A phenylalanine sits exposed on a helix, its flat, greasy ring turned toward the binder, with acidic and basic side chains close by. That mix sets the problem: an antibody here has to cover oily surface and also answer charges. The target is a DUF5679 domain-containing protein from Anaerolineae, and the binder is an antibody Fv, a heavy and a light variable domain. Every structure here is modelled, and every verdict on binding is a prediction computed from the modelled interface, not a measurement. Whether any of these designs really binds is unknown.

The target: MTCFKCKRRFELDPIFVGFELHKLKKKNPSHYQAVCPACRAITKMSVKEMQAELDESAAEIEKMVADYEEEKAKAKAEKKAARKAKTEAKEEETVAEE
The starting binder, heavy chain then light: VH: EVQLQQSGAELVKPGASVKLSCTASGFFSTEISTHWVKQRPEQGLEWIGRIFPGYGYTKYDPKFQGKATITADTSSNTAYLQLSSLTSEDTAVYYCARGYYALYWGQGTTLTVSS VL: DIVLTQSQKFMSTSVGDRVSVTCKASQNVKSKFAWYQQKPGQSPKALIYSASIRNSGVPDRFTGSGSGTDFTLTISNVQSEDLAEYFCQQYYGSPRTFGGGTKLEIK

In silico complex, binder last:
Amino acid sequence: MTCFKCKRRFELDPIFVGFELHKLKKKNPSHYQAVCPACRAITKMSVKEMQAELDESAAEIEKMVADYEEEKAKAKAEKKAARKAKTEAKEEETVAEE
Amino acid sequence: EVQLQQSGAELVKPGASVKLSCTASGFFSTEISTHWVKQRPEQGLEWIGRIFPGYGYTKYDPKFQGKATITADTSSNTAYLQLSSLTSEDTAVYYCARGYYALYWGQGTTLTVSS
Amino acid sequence: DIVLTQSQKFMSTSVGDRVSVTCKASQNVKSKFAWYQQKPGQSPKALIYSASIRNSGVPDRFTGSGSGTDFTLTISNVQSEDLAEYFCQQYYGSPRTFGGGTKLEIK
Repeated sequence: MTCFKCKRRFELDPIFVGFELHKLKKKNPSHYQAVCPACRAITKMSVKEMQAELDESAAEIEKMVADYEEEKAKAKAEKKAARKAKTEAKEEETVAEE
Repeated sequence: EVQLQQSGAELVKPGASVKLSCTASGFFSTEISTHWVKQRPEQGLEWIGRIFPGYGYTKYDPKFQGKATITADTSSNTAYLQLSSLTSEDTAVYYCARGYYALYWGQGTTLTVSS
Repeated sequence: DIVLTQSQKFMSTSVGDRVSVTCKASQNVKSKFAWYQQKPGQSPKALIYSASIRNSGVPDRFTGSGSGTDFTLTISNVQSEDLAEYFCQQYYGSPRTFGGGTKLEIK
């Protein structure tokens, strides 16, 4: 595609586009906001015009989404466990001083 | 035009680790993947994996899991390939390539693993 | 892994000729297919992506064709600078894989 501002051609990765659209599925946008890698201007690309390539890549998009959600959940669980351990250590220290 | 500059040749001993770099001139988008490819005369071209830099999401050929680690630094427009527990089988030329279609390639980095 | 087979490892031709490099995939890869040129001492150069789309700056004498499992790179009006090794690649499945290469020699 072509950036509307700087006129440079750049590619869209259908895996990445599908992944980003998944994060926006509640809004169901009609256009993907493509960031130009050279000048950072946003050029809108019709989701409908991309649909055939997104469908062809659906399995890899679904896997990327699943992997991302799994890693996000794992990191959240690890952070929660670390905070709980720190809180319990502080409570033990306070009781011992009393 | 996009240019990819790779780090210089490496001569390392078996068992060591090495970190190769690939710097894009002009820009380094979180939306554009960077791929690493290994080339040996007998085994040809082998895709190692790719990264989406800003998110840090990677995907590897299973043959390279545990051997290769791909990272990126968006502030310096640089992607990295770290290879661990080096053996003579890791002696190769390593290329970075940019984009889903891999239309832009770096000049390659020769890694020699020698005792 | 999807195996790409380039059955001819070496080909010899003359300037002005027409030559075809073939590649067969072990599974249907649709049109997620590319051709690369590698000249001696250089990195691979992307010629064709999406089976038939020429990369920017690639002469129109290079033509990609095929879909599914059987793919062909045709070089018409071969020039002396076309001395190179040609690799096919699929990016439909993971891992991405390459063919073994076809070395084109110019008489």

Binder residues carry the prefix H: or L:, and target residues are called the target's. Numbering runs sequentially along each chain, not by an antibody scheme. The phenylalanine is the target's F16. In the starting model H:F52 packs against it, H:Y100 reaches the target's D13, P14 and I15, and L:K32 sits by E56 and S57. Each variant below changes the working design, the best one so far.

Q: Does H:Y57→I, in CDR-H2, raise binding?

A: It does; predicted binding improves, and the edit joins the working design. The tyrosine packs on the target's M64 and D67 and hydrogen-bonds to D67. The isoleucine gives up that hydrogen bond and packs on F19, M64 and Y68 instead. A likely reason is that a purely greasy side chain suits this largely hydrophobic patch better than one with a polar hydroxyl.

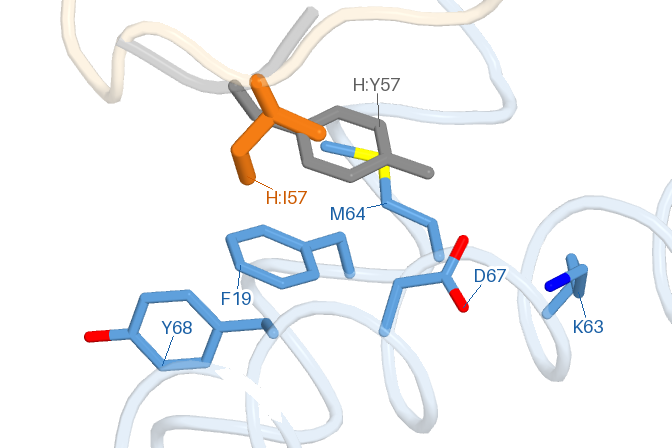
H:Y57→I, with the old side chain in gray, the new one in orange and the target's F19, K63, M64, D67 and Y68 in blue. Each close-up shows one of several predicted models, with close polar atoms joined by dashes; the text follows the consensus of the predictions, so the two can differ.

Q: Is binding lost when H:F28→M, in CDR-H1, and H:F52→M, in CDR-H2, are made together?

A: Yes, predicted binding declines, and the working design stays as it was. Position 28 makes only slight contact with the target's P37 before and after. At position 52, phenylalanine packs on D13, I15, F16 and M64, while methionine keeps only F16 and M64. H:I57 also loses its packing on F19. The pair can't be separated here, but the shrunken contact at 52 is the likelier source of the loss.

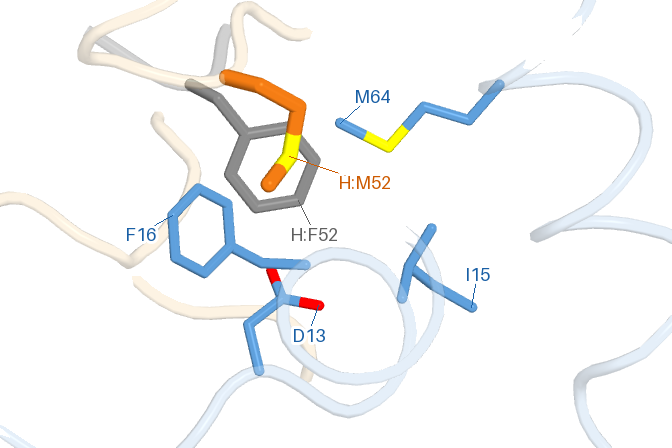
H:F52→M beside the target's D13, I15, F16 and M64.

Q: Up, down, or flat: where does predicted binding go after H:K59→Y, in CDR-H2?

A: Flat, so the edit isn't carried forward. The lysine only grazes the target's E60 and K63. The tyrosine does more, packing on K63 and D67 and hydrogen-bonding to D67, and H:E31 gains a hydrogen bond to the target's Y32. Elsewhere, H:I57 loses its packing on F19 and L:K32 loses a salt bridge with E53. These gains and losses may roughly cancel.

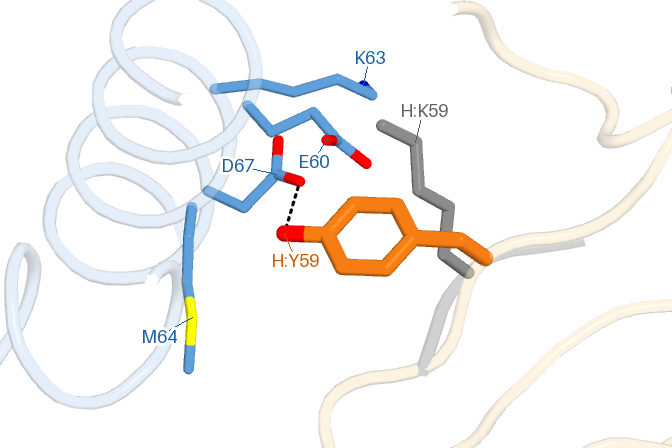
H:K59→Y near the target's E60, K63, M64 and D67.

Q: What consequence do H:Y55→W, in CDR-H2, and H:Y100→H, in CDR-H3, have for binding when combined?

A: Predicted binding becomes weaker, and neither edit is kept. H:Y55 packs on the target's F16, F19 and Y68 and hydrogen-bonds to E20 and K23. Tryptophan still packs on all three aromatics, and on K23 too, but keeps only the hydrogen bond to E20. The histidine at 100 shows the same contacts as the tyrosine it replaces. The lost hydrogen bond to K23 may matter, though two edits made at once leave the blame open.

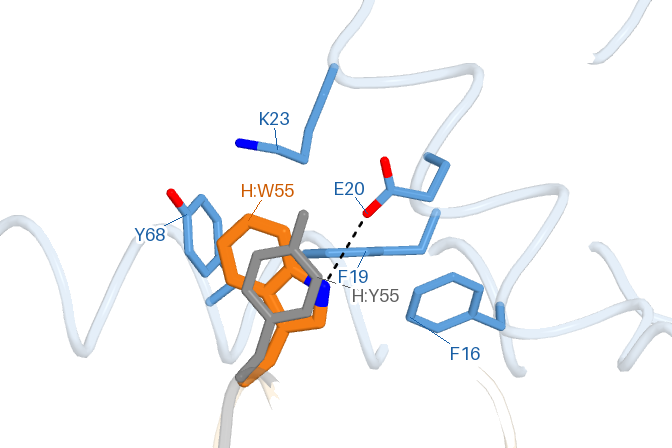
H:Y55→W among the target's F16, F19, E20, K23 and Y68.

Q: If the H:S29→D variant, in CDR-H1, were made, would it lose grip on the target?

A: No, its predicted grip stays about the same, and the working design keeps its serine. H:S29 packs on the target's P37, and the aspartate hardly meets it. The thinner contact costs nothing visible, perhaps because a charged side chain and a proline have little to offer each other and the serine's contact was small to begin with.

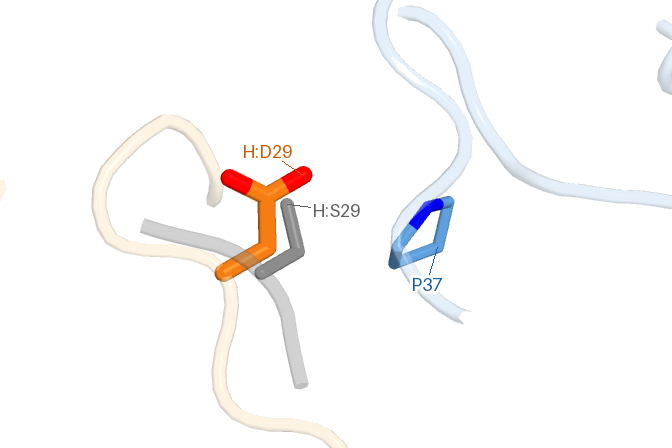
H:S29→D beside the target's P37.

Q: Does H:F52→P, in CDR-H2, raise binding?

A: It doesn't; predicted binding falls, and the phenylalanine stays. The ring's packing on the target's D13, I15, F16 and M64 shrinks to a slight touch on M64. Neighbouring H:P53 picks up F16, and H:I57 picks up D67, but H:I57 loses F19 and M64, and H:Y55 loses its hydrogen bond to K23. The small proline probably can't fill the space the aromatic ring covered.

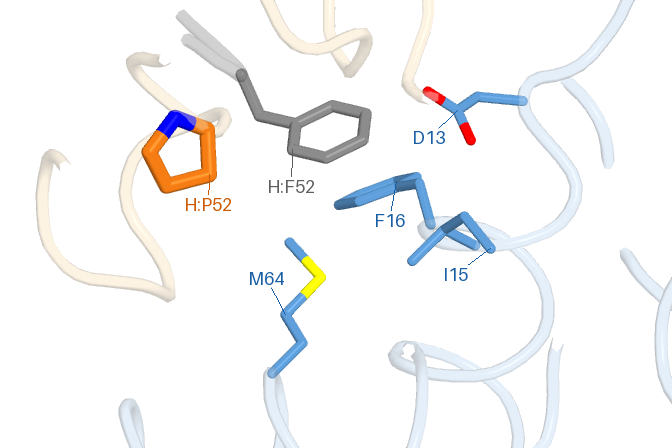
H:F52→P with the target's D13, I15, F16 and M64.

Q: Is binding lost with H:E31→R and H:S33→H, both in CDR-H1?

A: Yes, the model expects weaker binding, and both edits are dropped. Their own contacts hardly change: position 31 still packs on the target's F16, and position 33 still hydrogen-bonds to D13. The differences lie elsewhere. H:F52 loses D13, H:I57 loses F19, and L:K32 swaps its salt bridge with E53 for a hydrogen bond to the backbone of E56. H:Y101 gains packing on P14. The contacts don't show which of the two edits does the harm.

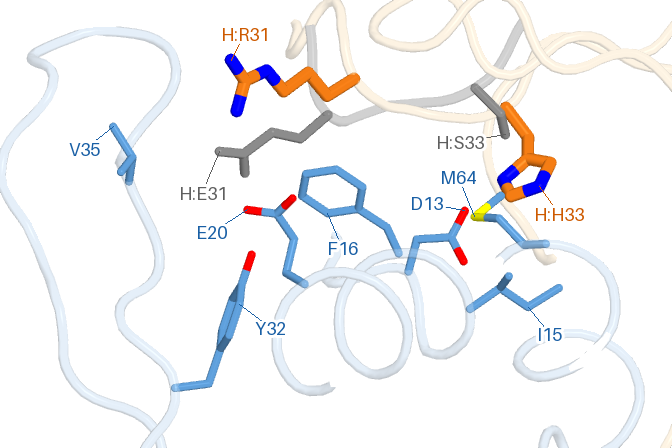
H:E31→R and H:S33→H around the target's D13, I15, F16, E20, Y32, V35 and M64.

Q: Up, down, or flat: what is the prediction for H:Y100→L, in CDR-H3?

A: Flat, and the tyrosine stays in the working design. It packs on the target's D13, P14 and I15, and its backbone hydrogen-bonds to E11. The leucine packs only on E11 and D13. However, the whole binder shifts in the model, bringing H:F27 onto R40, H:I32 onto P37 and H:K59 into a salt bridge with E60, while H:F52 loses D13 and L:K32 loses its hydrogen bond to S57. New contacts may be paying for lost ones, so this says little about leucine in the original pose.

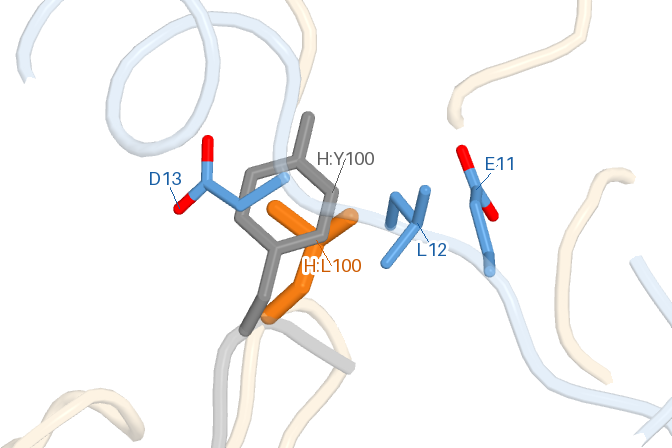
H:Y100→L near the target's E11, L12 and D13, with the old binder laid onto the new pose.

Q: What consequence do H:R50→E, in CDR-H2, and H:Y101→R, in CDR-H3, have for binding?

A: Next to none; predicted binding is about unchanged, and neither edit is kept. H:R50 only grazes the target's E60, and its glutamate replacement sits near D13, a like charge. H:Y101 packs on E11. Arginine there keeps that packing and adds a salt bridge and a backbone hydrogen bond to the same residue. The attraction at 101 may offset the repulsion at 50, but nothing separates them.

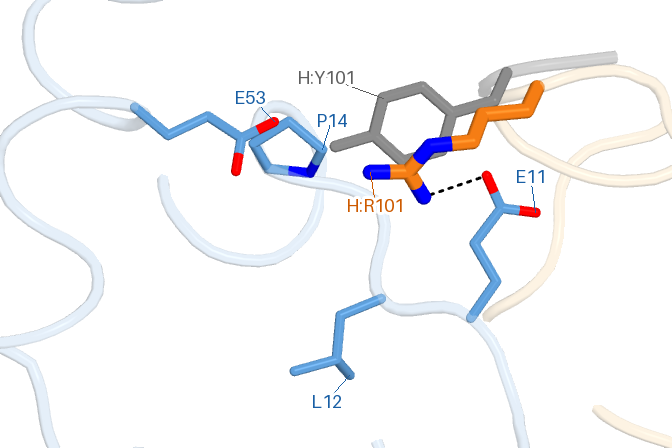
H:Y101→R beside the target's E11, L12, P14 and E53.

Q: If the L:Y92→I variant, in CDR-L3, were made, would it lose grip on the target?

A: No, its predicted grip holds about level, and the tyrosine stays. L:Y92 has only a slight contact with the target's E56, and the isoleucine has no lasting contact at all. With so little at stake in this spot, a flat result is unsurprising.

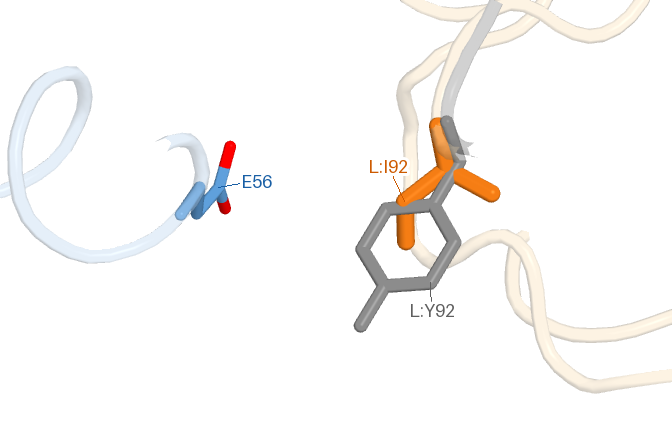
L:Y92→I near the target's E56.

Q: Does H:Y100→H, in CDR-H3, raise binding when made alone?

A: It doesn't; predicted binding is about flat, so the working design is unchanged. Histidine repeats the tyrosine's contacts, packing on the target's D13, P14 and I15 with a backbone hydrogen bond to E11. L:K32 gains a salt bridge with E56. This variant also helps with the earlier pair: since histidine at 100 is tolerated by itself, the decline seen there points toward H:Y55→W, or toward the two acting together.

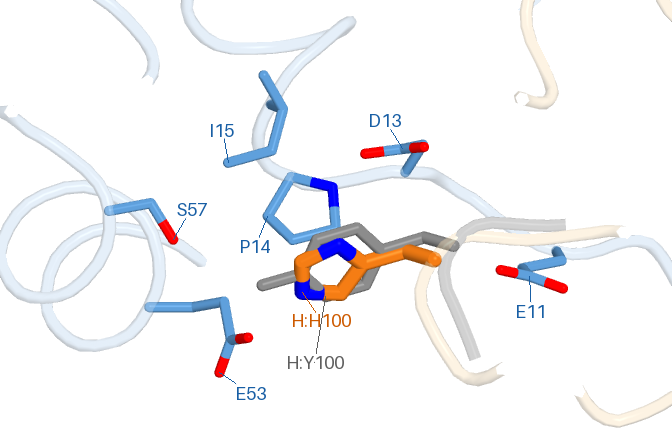
H:Y100→H with the target's E11, D13, P14, I15, E53 and S57.

Q: Is binding lost with H:G54→K, in CDR-H2, and L:G93→S, in CDR-L3?

A: No, predicted binding is gained, and both edits enter the working design. Neither glycine has a lasting contact with the target. The lysine packs on F16 and forms a salt bridge with E20, while L:S93 just touches E60 and its neighbour L:S94 gains a hydrogen bond to E60. A positive charge facing an acidic residue is a plausible help, but the edits came together and the credit can't be divided.

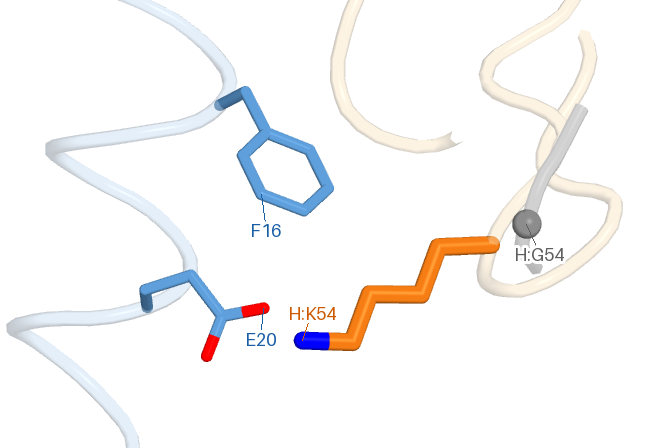
H:G54→K beside the target's F16 and E20.

Q: Up, down, or flat: what happens to predicted binding after H:F52→L, in CDR-H2, and L:S94→N, in CDR-L3?

A: Down, and by a wide margin; the working design keeps both original residues. The leucine holds on to the target's M64 but loses D13 and F16. The asparagine keeps a side-chain hydrogen bond to E60 and loses the backbone one. H:K54 also loses its salt bridge with E20, while H:I32 gains E11 and H:Y101 gains a hydrogen bond to E53. The missing aromatic ring is a likely part of the cause, though the light-chain edit may contribute.

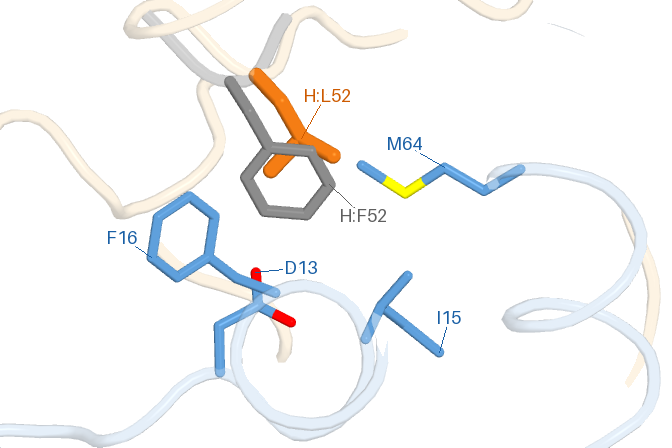
H:F52→L with the target's D13, I15, F16 and M64.

Q: What consequence does H:T30→P, in CDR-H1, have for binding?

A: Binding is predicted to become stronger, and the proline joins the working design. H:T30 has no lasting contact, and H:P30 only brushes the target's R40. The more telling change is next door, where H:E31 gains a salt bridge with R40. The benefit may therefore come through the neighbour, by pairing opposite charges, more than through the proline itself.

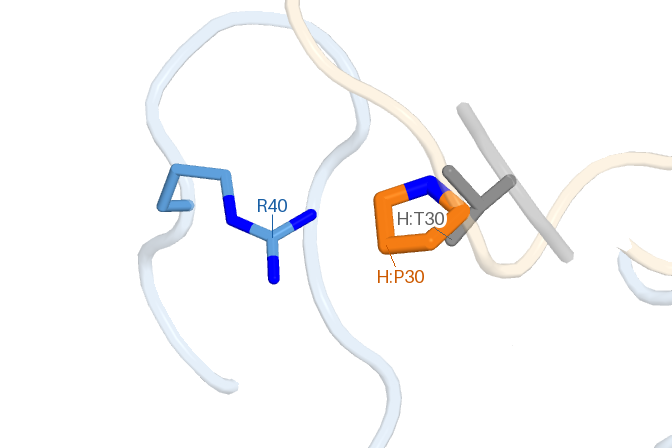
H:T30→P near the target's R40.

Q: If the H:Y101→L variant, in CDR-H3, were made, would it lose grip on the target?

A: No, the predicted grip is about the same, and the tyrosine stays. Both side chains pack on the target's E11, and the only listed loss is H:Y100's packing on I15. An aromatic ring doesn't seem essential at this position.

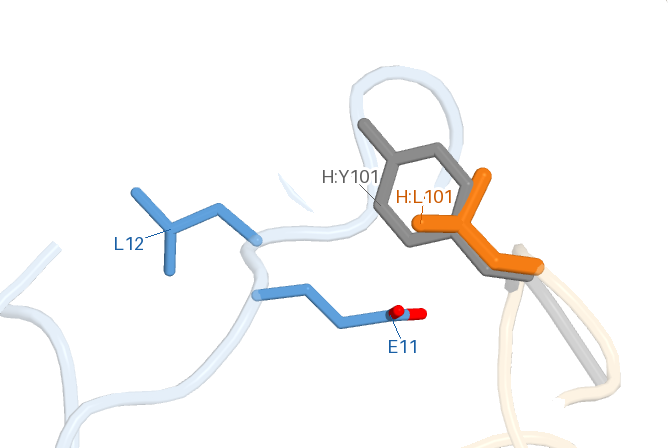
H:Y101→L beside the target's E11 and L12.

Q: Does H:Y101→K, at the same CDR-H3 position, raise binding?

A: It doesn't; predicted binding drops, and the edit is left out. That is surprising from its own contacts, since the lysine still packs on the target's E11, adds a backbone hydrogen bond there and forms a salt bridge with E53. But H:E31 loses both its packing on V35 and its salt bridge with R40. Losing that charge pair may outweigh the new one. H:Y100 also loses I15, but the leucine variant did too without a predicted decline.

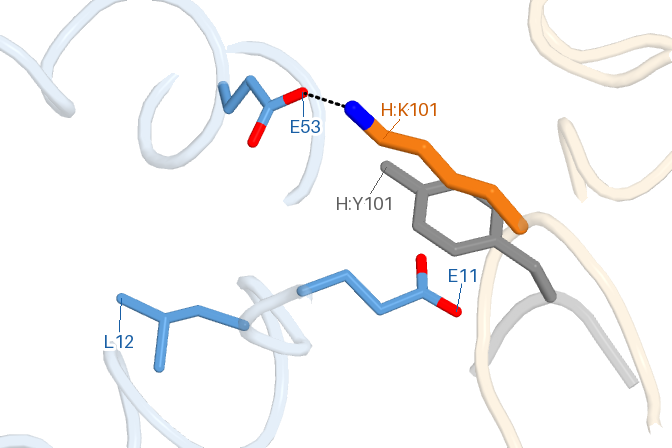
H:Y101→K with the target's E11, L12 and E53.

The best design overall is the one carrying H:Y57→I, H:G54→K, H:T30→P and L:G93→S. Its predicted binding is far stronger than the starting design's, and its modelled interface is confident.

The final binder, heavy chain then light: VH: EVQLQQSGAELVKPGASVKLSCTASGFFSPEISTHWVKQRPEQGLEWIGRIFPKYGITKYDPKFQGKATITADTSSNTAYLQLSSLTSEDTAVYYCARGYYALYWGQGTTLTVSS VL: DIVLTQSQKFMSTSVGDRVSVTCKASQNVKSKFAWYQQKPGQSPKALIYSASIRNSGVPDRFTGSGSGTDFTLTISNVQSEDLAEYFCQQYYSSPRTFGGGTKLEIK

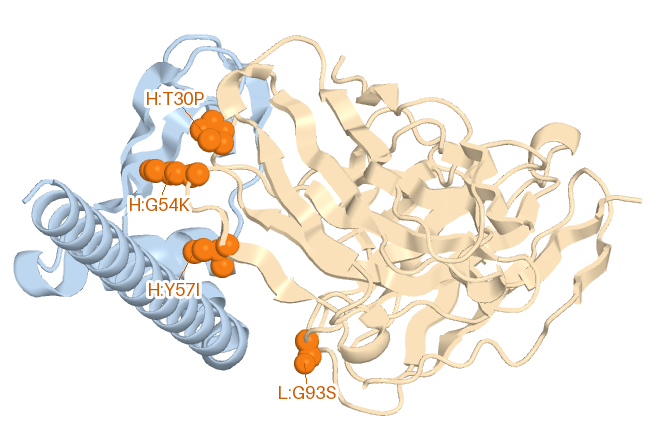
The whole final complex, target in pale blue and binder in pale orange, with the side chains that differ from the start as orange spheres.

What do the predictions favor against this target? First, an aromatic ring at H:52, over the target's D13, F16 and M64. Methionine, proline and leucine all fared worse there, although only proline was tried alone. Next to it, H:57 favors a greasy side chain such as isoleucine, facing F19, M64 and Y68. H:Y55 looks worth keeping for its packing on F16 and F19 and its hydrogen bond to E20; tryptophan was tried only alongside another edit, so the case against it is suggestive.

Around that oily core, charges should be matched. Lysine at H:54 can answer E20, L:K32 can pair with E53, and an acid at H:31 can pair with R40, apparently helped by proline at H:30. On the light chain, L:S94 hydrogen-bonds to E60, with serine beside it at L:93.

Other positions look forgiving. H:100 tolerates histidine and, with a shifted pose, leucine. H:101 accepts leucine, but lysine lowers predicted binding despite its new salt bridge. H:29 and L:92 hardly respond to the single changes tried.

The things to avoid are trading away the ring at H:52 and judging a new charge only by the partner it gains. An edit that disturbs an existing pair nearby may cost more than it brings.